Student: The target is the globular C1q domain of human complement C1q subunit A. Where does this antibody Fv sit on it?

Target sequence: KDQPRPAFSAIRRNPPMGGNVVIFDTVITNQEEPYQNHSGRFVCTVPGYYYFTFQVLSQWEICLSIVSSSRGQVRRSLGFCDTTNKGLFQVVSGGMVLQLQQGDQVWVEKDPKKGHIYQGSEADSVFSGFLIFPSA

Starting Fv: VH: EVQLVQSGAEVKKPGSSVKVSCKASGYTSDDTLISWVRQAPGQGLEWMGEINPDSGKTYYAQKFQGRVTITADESTSTAYMELSSLRSEDTAVYYCARSFSDETVFAYWGQGTLVTVSS VL: NFMLTQPHSVSESPGKTVTISCTRSSGSIGFANVQWYQQRPGSAPTTVIYRDKKRFSGVPDRFSGSIDSSSNSASLTISGLKTEDEADYYCQSFDGSDYGYVFGGGTKLTVL

This is the structural model for those sequences.
């Protein structure tokens, strides 16, 4: 029986300037097209359990959260942070499993006080997610 | 559209201080950064420091550490740069410029404020 | 800490192409985005190129940016030169090792 199998990975190449939603503008994989690369948001169409992960490069202080919304309520992870200020390349990674309903959204947010994201030619930052299994 | 409007030209004596203002018109967000960049006559651009007006977090170039203070008043959308113990070498046009926390470009620039330090 | 070195001046005739270099003294040129600013006499700088190659809003497509890893440099190229392009041009990068911003020394472009 064919069932949708949402999955995506997107990277940053030419994101819009400004804002606290971290937009991964360039799609690598977008099976069932759940990821909206203009807004930086995953939109759930298949209720179920999902894994989300990000790997984001920085050269200064950075804190990121995985954020979800469901029926008008917003939930944030605790921050995934690196407050190293030595200017070396660092990768902040976060991940979590979320149970989602149809219409729920998931995105990455930066702390504007600690939101230095690397943009250069040496490496990419990525946001990925996929359905583990649908709900009943 | 964002515009940065700076206070007018100043003439100062050596040893005194100057405080230059930079008012942002239009909407600003909590990820906005305001930098100060100066340019001595016939010289290039030199970064002095920056502030996140929402949080008050600042960074200063090592050359100016101890002499420069950057502050902001979020309620009036205005940033300030104060430079103390002025010397003739501080004669320059002082610019404010706007960026965002995940960018390294100075996207928008104020018109500049000439500060002249003379006896 | 690093420096960005630009030629002091360049000149070229209208309609021709000019390239302004920006050489990084230590660490890879690719470690940080390179921005380019135009400053006409008596005016504040305006942004031309950011993120190495991206044109800022309103900038004509005859302006382009590039990176050359072998010479550890960035370049601003202006094709189809117009007299209005006569200005000073500055490159700039972020210095993650000592939180700050580095400008090149500037290049005066003369259109003859």
């Amino acid at each position: 029986k064919d069932q949708p199998r949402p999955a995506f990975s997107a990277i940053r190449r030419n994101p819009p300037m400004g804002g606290n939603v971290v937009i991964f503008d360039t799609v690598i994989t977008n099976q069932e097209e759940p990821y909206q690369n203009h807004s930086g948001r995953f939109v759930c169409t298949v209720p179920g359990y999902y894994y989300f992960t990000f790997q984001v490069l920085s050269q200064w202080e950075i804190c990121l959260s995985i954020v979800s919304s469901s029926r008008g309520q917003v939930r944030r992870s605790l921050g995934f942070c690196d407050t190293t200020n030595k200017g070396l390349f660092q990768v902040v990674s976060g991940g979590m499993v979320l149970q989602l309903q149809q219409g729920d959204q998931v995105w990455v947010e930066k702390d504007p006080k600690k939101g230095h994201i690397y943009q250069g030619s040496e490496a990419d930052s990525v946001f990925s997610g996929f359905l583990i299994f649908p709900s009943a | 559209e964002v515009q940065l409007v700076q206070s007018g030209a100043e003439v100062k004596k050596p040893g005194s201080s100057v405080k230059v203002s930079c008012k942002a018109s239009g909407y600003t967000s909590d990820d906005t950064l305001i930098s100060w960049v100066r340019q001595a006559p016939g010289q290039g651009l030199e970064w002095m420091g920056e502030i996140n007006p929402d949080s008050g977090k600042t960074y200063y170039a090592q050359k100016f550490q101890g002499r420069v203070t950057i502050t902001a008043d979020e309620s009036t959308s205005t940033a300030y740069m104060e430079l103390s113990s002025l010397r003739s070498e501080d004669t320059a046009v002082y610019y404010c410029a706007r960026s965002f926390s995940d960018e390294t470009v100075f996207a928008y620039w104020g018109q500049g404020t000439l500060v002249t330090v003379s006896s | 800490n690093f420096m960005l070195t630009q030629p002091h001046s360049v000149s070229e005739s209208p309609g021709k192409t000019v390239t302004i270099s920006c050489t990084r003294s230590s660490g890879s040129i690719g470690f940080a985005n390179v921005q380019w600013y135009q400053q006409r006499p008596g005016s504040a700088p305006t942004t031309v190129i950011y993120r190495d190659k991206k044109r800022f809003s309103g900038v004509p497509d005859r302006f382009s940016g590039s990176i050359d890893s072998s010479s550890n440099s960035a370049s601003l190229t202006i094709s189809g030169l117009k007299t209005e392009d006569e200005a000073d041009y500055y490159c700039q990068s972020f210095d993650g090792s000592d939180y700050g911003y580095v400008f090149g020394g500037g290049t005066k472009l003369t259109v003859l």

Tutor: On a surface made mostly of loops. All structures and effects described here come from a structural model and, though plausible, have not been checked by experiment. Antibody residues are marked HC or LC, for heavy or light chain, and the rest belong to the target. Numbering is sequential along each chain. Each variant is built on and compared with the baseline, the best design so far.

Student: What does LC p.Ser28His do?

Tutor: This CDR-L1 serine hydrogen-bonds to target Glu122. Replacing it is predicted to be damaging. Histidine only grazes the glutamate, and hydrogen bonds from HC Tyr59 to Glu61 and LC Asn33 to Gly120 also disappear, so lost polar contacts are the likely cost.

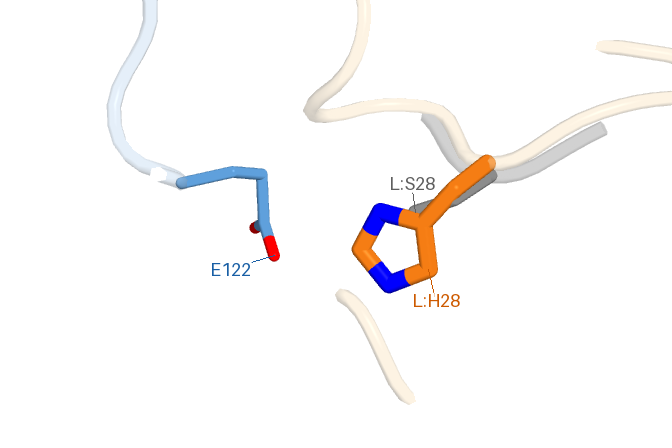
LC p.Ser28His beside Glu122, with the old side chain gray, the new one orange and the target blue. In every panel, a dashed line is a polar contact in that particular model; the discussion ignores those that don't recur across predictions.

Student: And HC p.Phe100Tyr, in CDR-H3?

Tutor: The phenylalanine rests against target Met17 and Gly18. Tyrosine comes out ahead in the prediction and joins the baseline. It touches the same residues, so the contacts do not explain the gain, though a hydroxyl may suit a partly exposed ring.

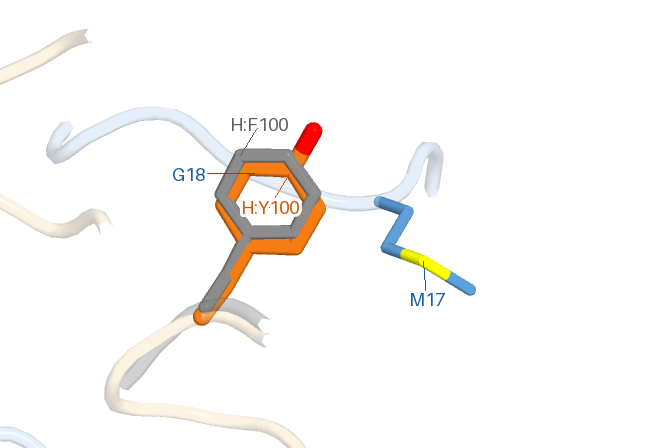
HC p.Phe100Tyr with target Met17 and Gly18.

Student: What about LC p.Lys53Asn?

Tutor: This CDR-L2 lysine has no lasting contact with the target. The mutation is predicted to be tolerated, and the baseline stays. Asparagine finds no partner either, which probably explains the indifference.

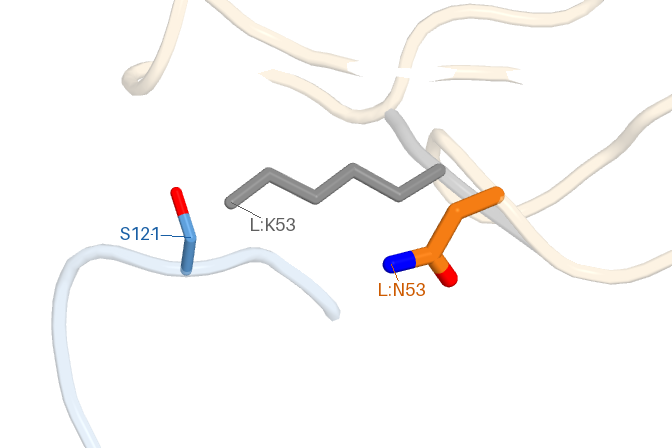
LC p.Lys53Asn with target Ser121.

Student: Suppose HC p.Tyr59Phe/LC p.Phe94Trp are made together?

Tutor: HC Tyr59 lies against target Trp60 and hydrogen-bonds to it, while LC Phe94 touches Gln59, Trp60 and His116. The predicted effect is neutral, and neither mutation is kept. The new tryptophan reaches the same partners, whereas HC Phe59 hardly meets Trp60. Their individual effects cannot be separated here.

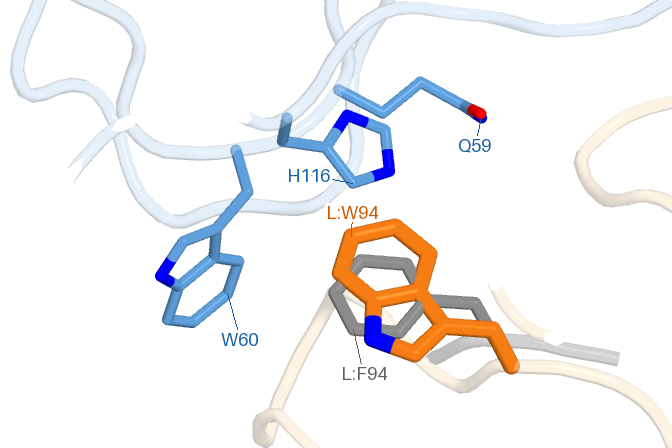
LC p.Phe94Trp with target Gln59, Trp60 and His116.

Student: How does LC p.Ser97Asp fare?

Tutor: The serine, in CDR-L3, brushes target Trp60, Asn85, Lys86 and Gly87. Aspartate is expected to reduce affinity. It gains a hydrogen bond to the Gly87 backbone, but HC Lys57 loses its salt bridge with Glu61, and the HC Asp102 backbone its bond to Gln119. Such losses may outweigh the gains.

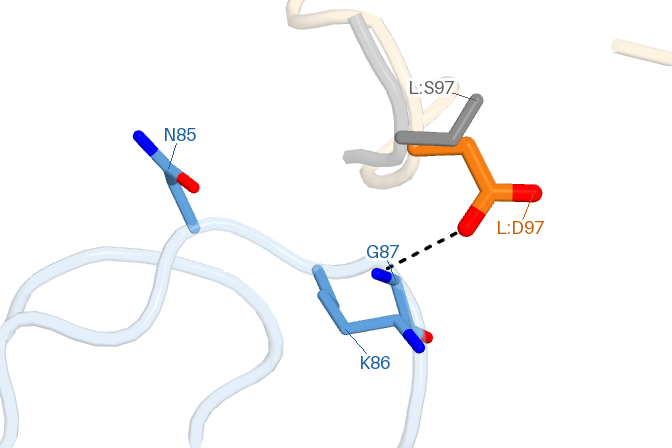
LC p.Ser97Asp with target Asn85, Lys86 and Gly87.

Student: What happens with HC p.Asp31Gln?

Tutor: This CDR-H1 aspartate forms a salt bridge with target Lys110 and a hydrogen bond to the Gly19 backbone. The variant comes out level in the prediction, so aspartate stays. Glutamine bonds to Asn20 and leans on Lys110 and Pro112, apparently an even trade.

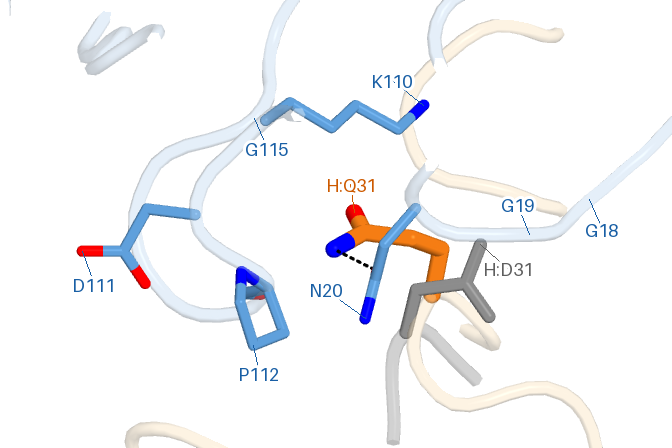
HC p.Asp31Gln with target residues including Gly19, Asn20, Lys110 and Pro112.

Student: And LC p.Lys54Gln?

Tutor: The lysine, in CDR-L2, lies against target Asn14. Glutamine is expected to enhance affinity and is carried forward. It keeps that contact and adds a hydrogen bond to Asn14. An amide can both donate and accept hydrogen bonds, which probably makes it a good partner for another amide.

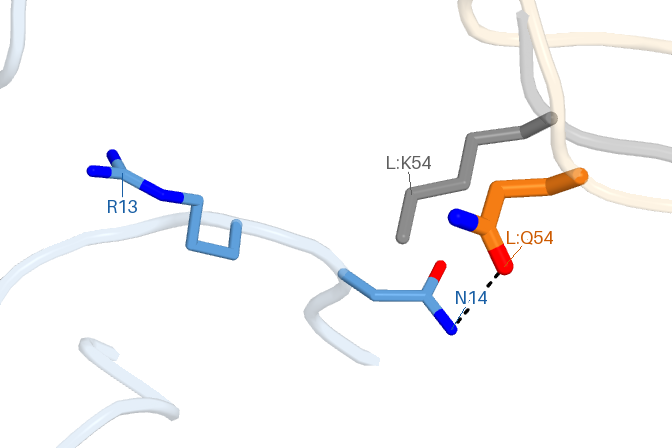
LC p.Lys54Gln with target Arg13 and Asn14.

Student: What does LC p.Gly30Arg do in CDR-L1?

Tutor: The glycine backbone hydrogen-bonds to target Tyr118. This variant comes out behind in the prediction. Arginine preserves the bond and forms a salt bridge with Glu122, yet heavy-chain contacts with Lys110, Pro112 and Lys113 are lost while others form. Accommodating the long side chain may shift the Fv unfavorably.

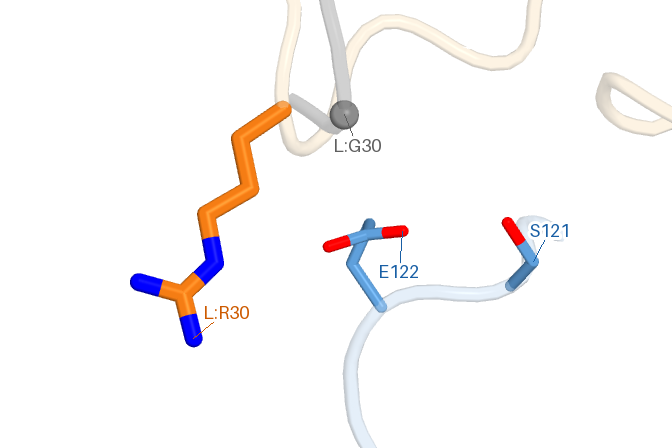
LC p.Gly30Arg with target Ser121 and Glu122.

Student: How about LC p.Asp98Ile?

Tutor: This CDR-L3 aspartate just skims target Trp60. Isoleucine is predicted to be tolerated, without displacing the baseline. Its contact is equally faint, so the hydrophobic side chain probably buries too little to matter.

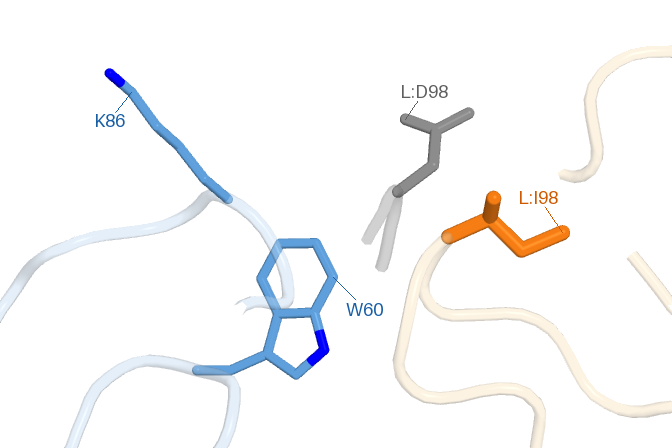
LC p.Asp98Ile with target Trp60 and Lys86.

Student: And HC p.Glu103Asp?

Tutor: The glutamate, in CDR-H3, lies along target Met17. Predicted affinity is about unchanged, and glutamate stays. The shorter aspartate scarcely reaches Met17, suggesting that this particular contact contributes little.

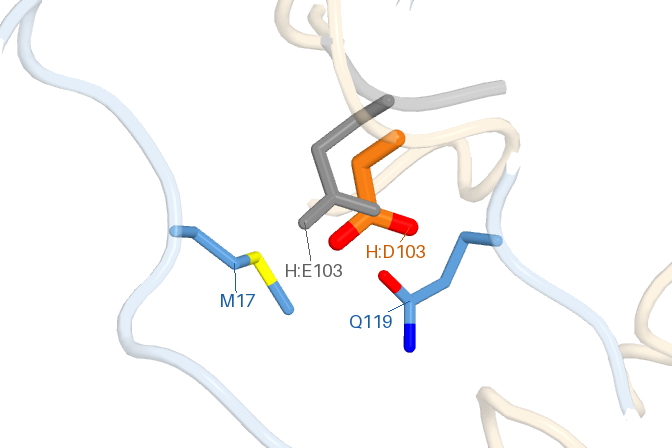
HC p.Glu103Asp with target Met17 and Gln119.

Student: What comes of LC p.Gly30Arg/p.Ala32Asp?

Tutor: The glycine has its backbone bond to target Tyr118, and the alanine lightly touches Gln59, Tyr118 and Gln119. The predicted effect is positive, and both mutations enter the baseline. LC Arg30 forms a salt bridge with Glu122 and bonds through its backbone to Ser121, while LC Asp32 has no stable target partner. Arginine alone fell behind on the same baseline, so aspartate makes the difference in this pairing. It may balance the charge or settle the loop, but its effect alone is unknown.

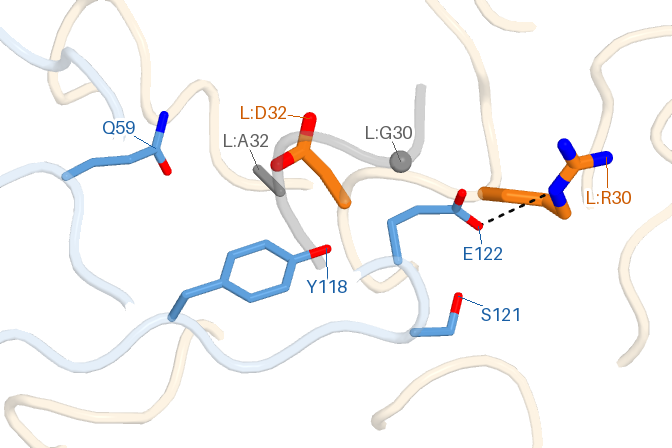
LC p.Gly30Arg/p.Ala32Asp with target Gln59, Tyr118, Ser121 and Glu122.

Student: What about HC p.Tyr59Phe by itself?

Tutor: In this baseline, the CDR-H2 tyrosine sits against target Trp60 and hydrogen-bonds to Asn85. The predicted effect is negative. Phenylalanine keeps the Trp60 contact but loses the bond, suggesting that the hydroxyl is useful here. The earlier neutral result involved another baseline and an accompanying mutation, either of which could have masked the cost.

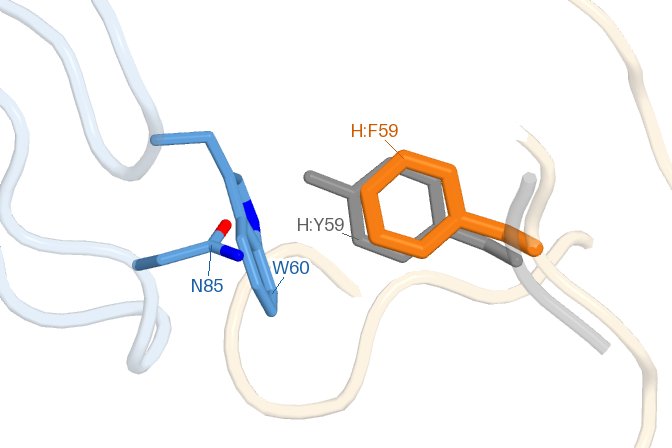
HC p.Tyr59Phe with target Trp60 and Asn85.

Student: How does LC p.Asn33Gly turn out?

Tutor: This CDR-L1 asparagine hydrogen-bonds to the backbone of target Gln119. Glycine is predicted to be damaging. The position loses its hold on the target, and the salt bridge from LC Arg30 to Glu122 goes too. Glycine's flexibility may also loosen the loop.

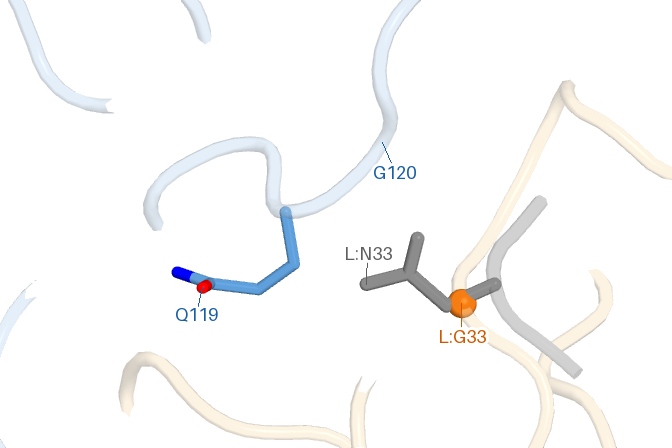
LC p.Asn33Gly with target Gln119 and Gly120.

Student: And HC p.Ser29Gln/p.Asp30Met, in CDR-H1?

Tutor: The serine grazes target Gly19, and the aspartate rests on Pro112. Together the mutations make little predicted difference and are not kept. Glutamine only brushes Asn20, and methionine has no consistent contact. HC Asp31 loses some packing, which gains elsewhere, including a salt bridge from HC Lys57 to Glu61, may offset.

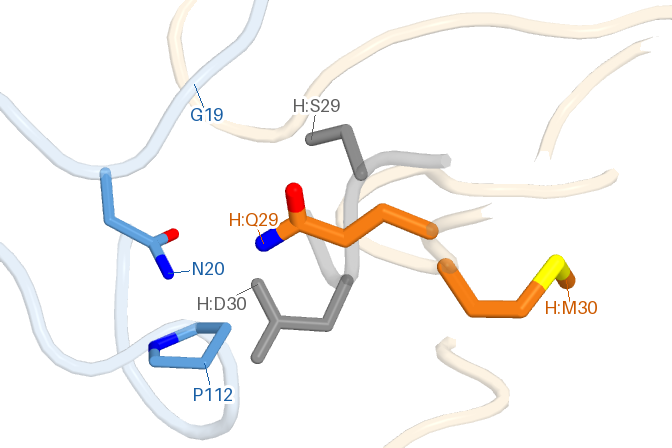
HC p.Ser29Gln/p.Asp30Met with target Gly19, Asn20 and Pro112.

Student: What does LC p.Phe31Arg do?

Tutor: This CDR-L1 phenylalanine contacts target Phe89 and Glu122, and its backbone bonds to Tyr118. Arginine is predicted to be advantageous and joins the baseline. It retains those contacts and takes over the Glu122 salt bridge from LC Arg30, which now bonds backbone to backbone with Ser121. Arginine probably suits this spot because its long side chain can lie against a ring while its charged tip meets the acid.

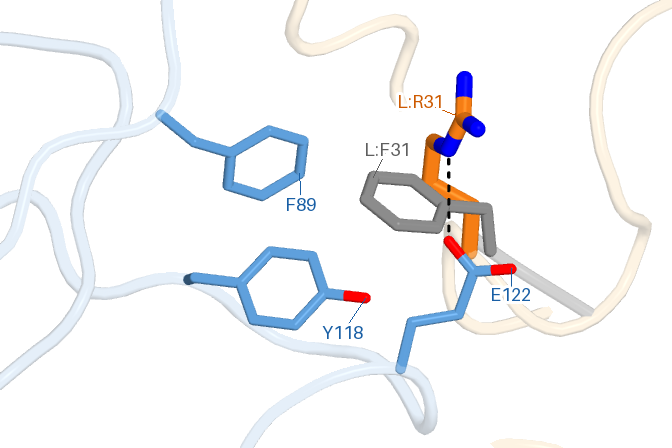
LC p.Phe31Arg with target Phe89, Tyr118 and Glu122.

Student: What if LC p.Ser28His is made on this baseline?

Tutor: The serine still hydrogen-bonds to target Glu122. Histidine is now predicted to be tolerated, though serine stays. This time histidine keeps the bond, which may explain why the earlier penalty is absent in the altered loop.

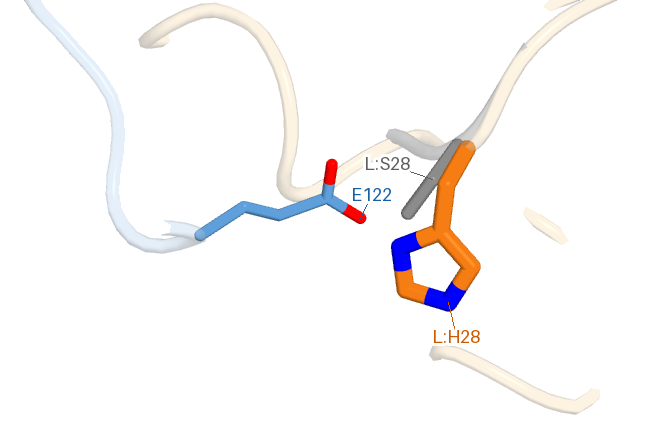
LC p.Ser28His with target Glu122.

Student: And HC p.Asp54Ala?

Tutor: This CDR-H2 aspartate lies against target Lys113, with a salt bridge and a backbone hydrogen bond to it. Alanine is expected to enhance affinity and is kept. It gives up both polar links and nestles against Pro112 and Lys113. An exposed salt bridge may barely repay the cost of shedding water, whereas a methyl group could suit the proline ring and the lysine's hydrocarbon stem.

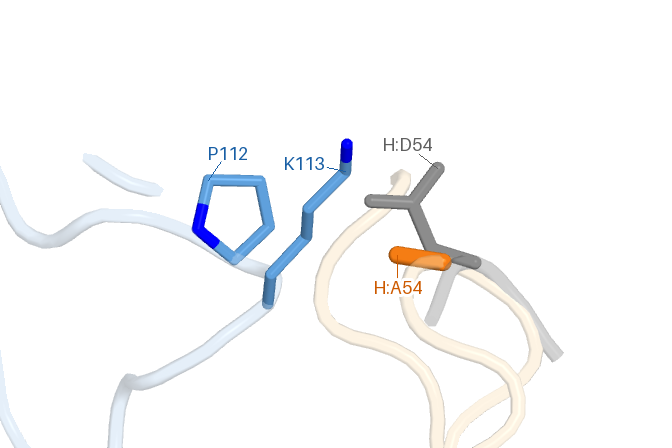
HC p.Asp54Ala with target Pro112 and Lys113.

Student: Which design is best overall?

Tutor: The one combining HC p.Asp54Ala/p.Phe100Tyr with LC p.Gly30Arg/p.Phe31Arg/p.Ala32Asp/p.Lys54Gln. It comes out far ahead of the start in the prediction, and its interface is modelled with confidence.

Final Fv: VH: EVQLVQSGAEVKKPGSSVKVSCKASGYTSDDTLISWVRQAPGQGLEWMGEINPASGKTYYAQKFQGRVTITADESTSTAYMELSSLRSEDTAVYYCARSYSDETVFAYWGQGTLVTVSS VL: NFMLTQPHSVSESPGKTVTISCTRSSGSIRRDNVQWYQQRPGSAPTTVIYRDKQRFSGVPDRFSGSIDSSSNSASLTISGLKTEDEADYYCQSFDGSDYGYVFGGGTKLTVL

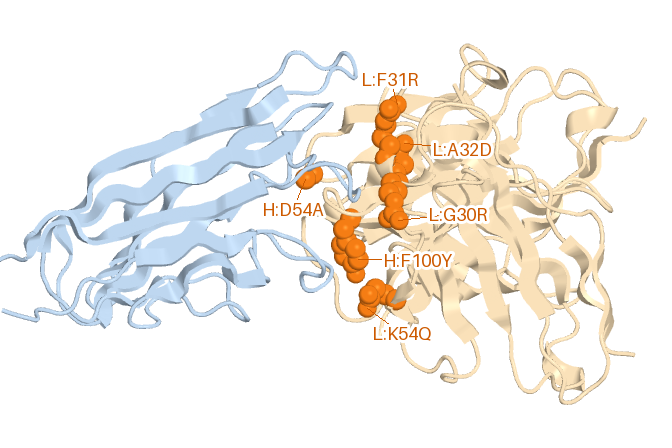
The whole final complex, with the target pale blue, the binder pale orange and side chains that differ from the start as orange spheres.

Student: So what does this target want from a binder?

Tutor: The predictions favor aromatic side chains at its exposed hydrophobic residues: HC Tyr100, LC Tyr50 and LC Phe56 around Met17, and HC Tyr59 and LC Tyr99 against Trp60. Complementary charges surround these patches in the model. HC Asp102 pairs with Arg12 and Lys110, HC Asp31 with Lys110, and HC Lys57 with Glu61, although glutamine serves about equally at HC 31 and several of these positions are never varied.

Near Phe89 and Glu122, the predictions favor arginine at LC 31, in a loop that has LC Arg30 together with LC Asp32. They also prefer an amide at LC 54 facing Asn14, a small nonpolar side chain at HC 54 beside Pro112, and a hydrogen-bond partner for Glu122 at LC 28.

They argue against removing the HC Tyr59 hydroxyl or the LC Asn33 side chain, placing aspartate at LC 97, or introducing LC Arg30 alone. LC 53, LC 98 and HC 103 look more permissive. A new salt bridge or hydrogen bond does not ensure a predicted gain, so each needs weighing against what changes elsewhere in the interface.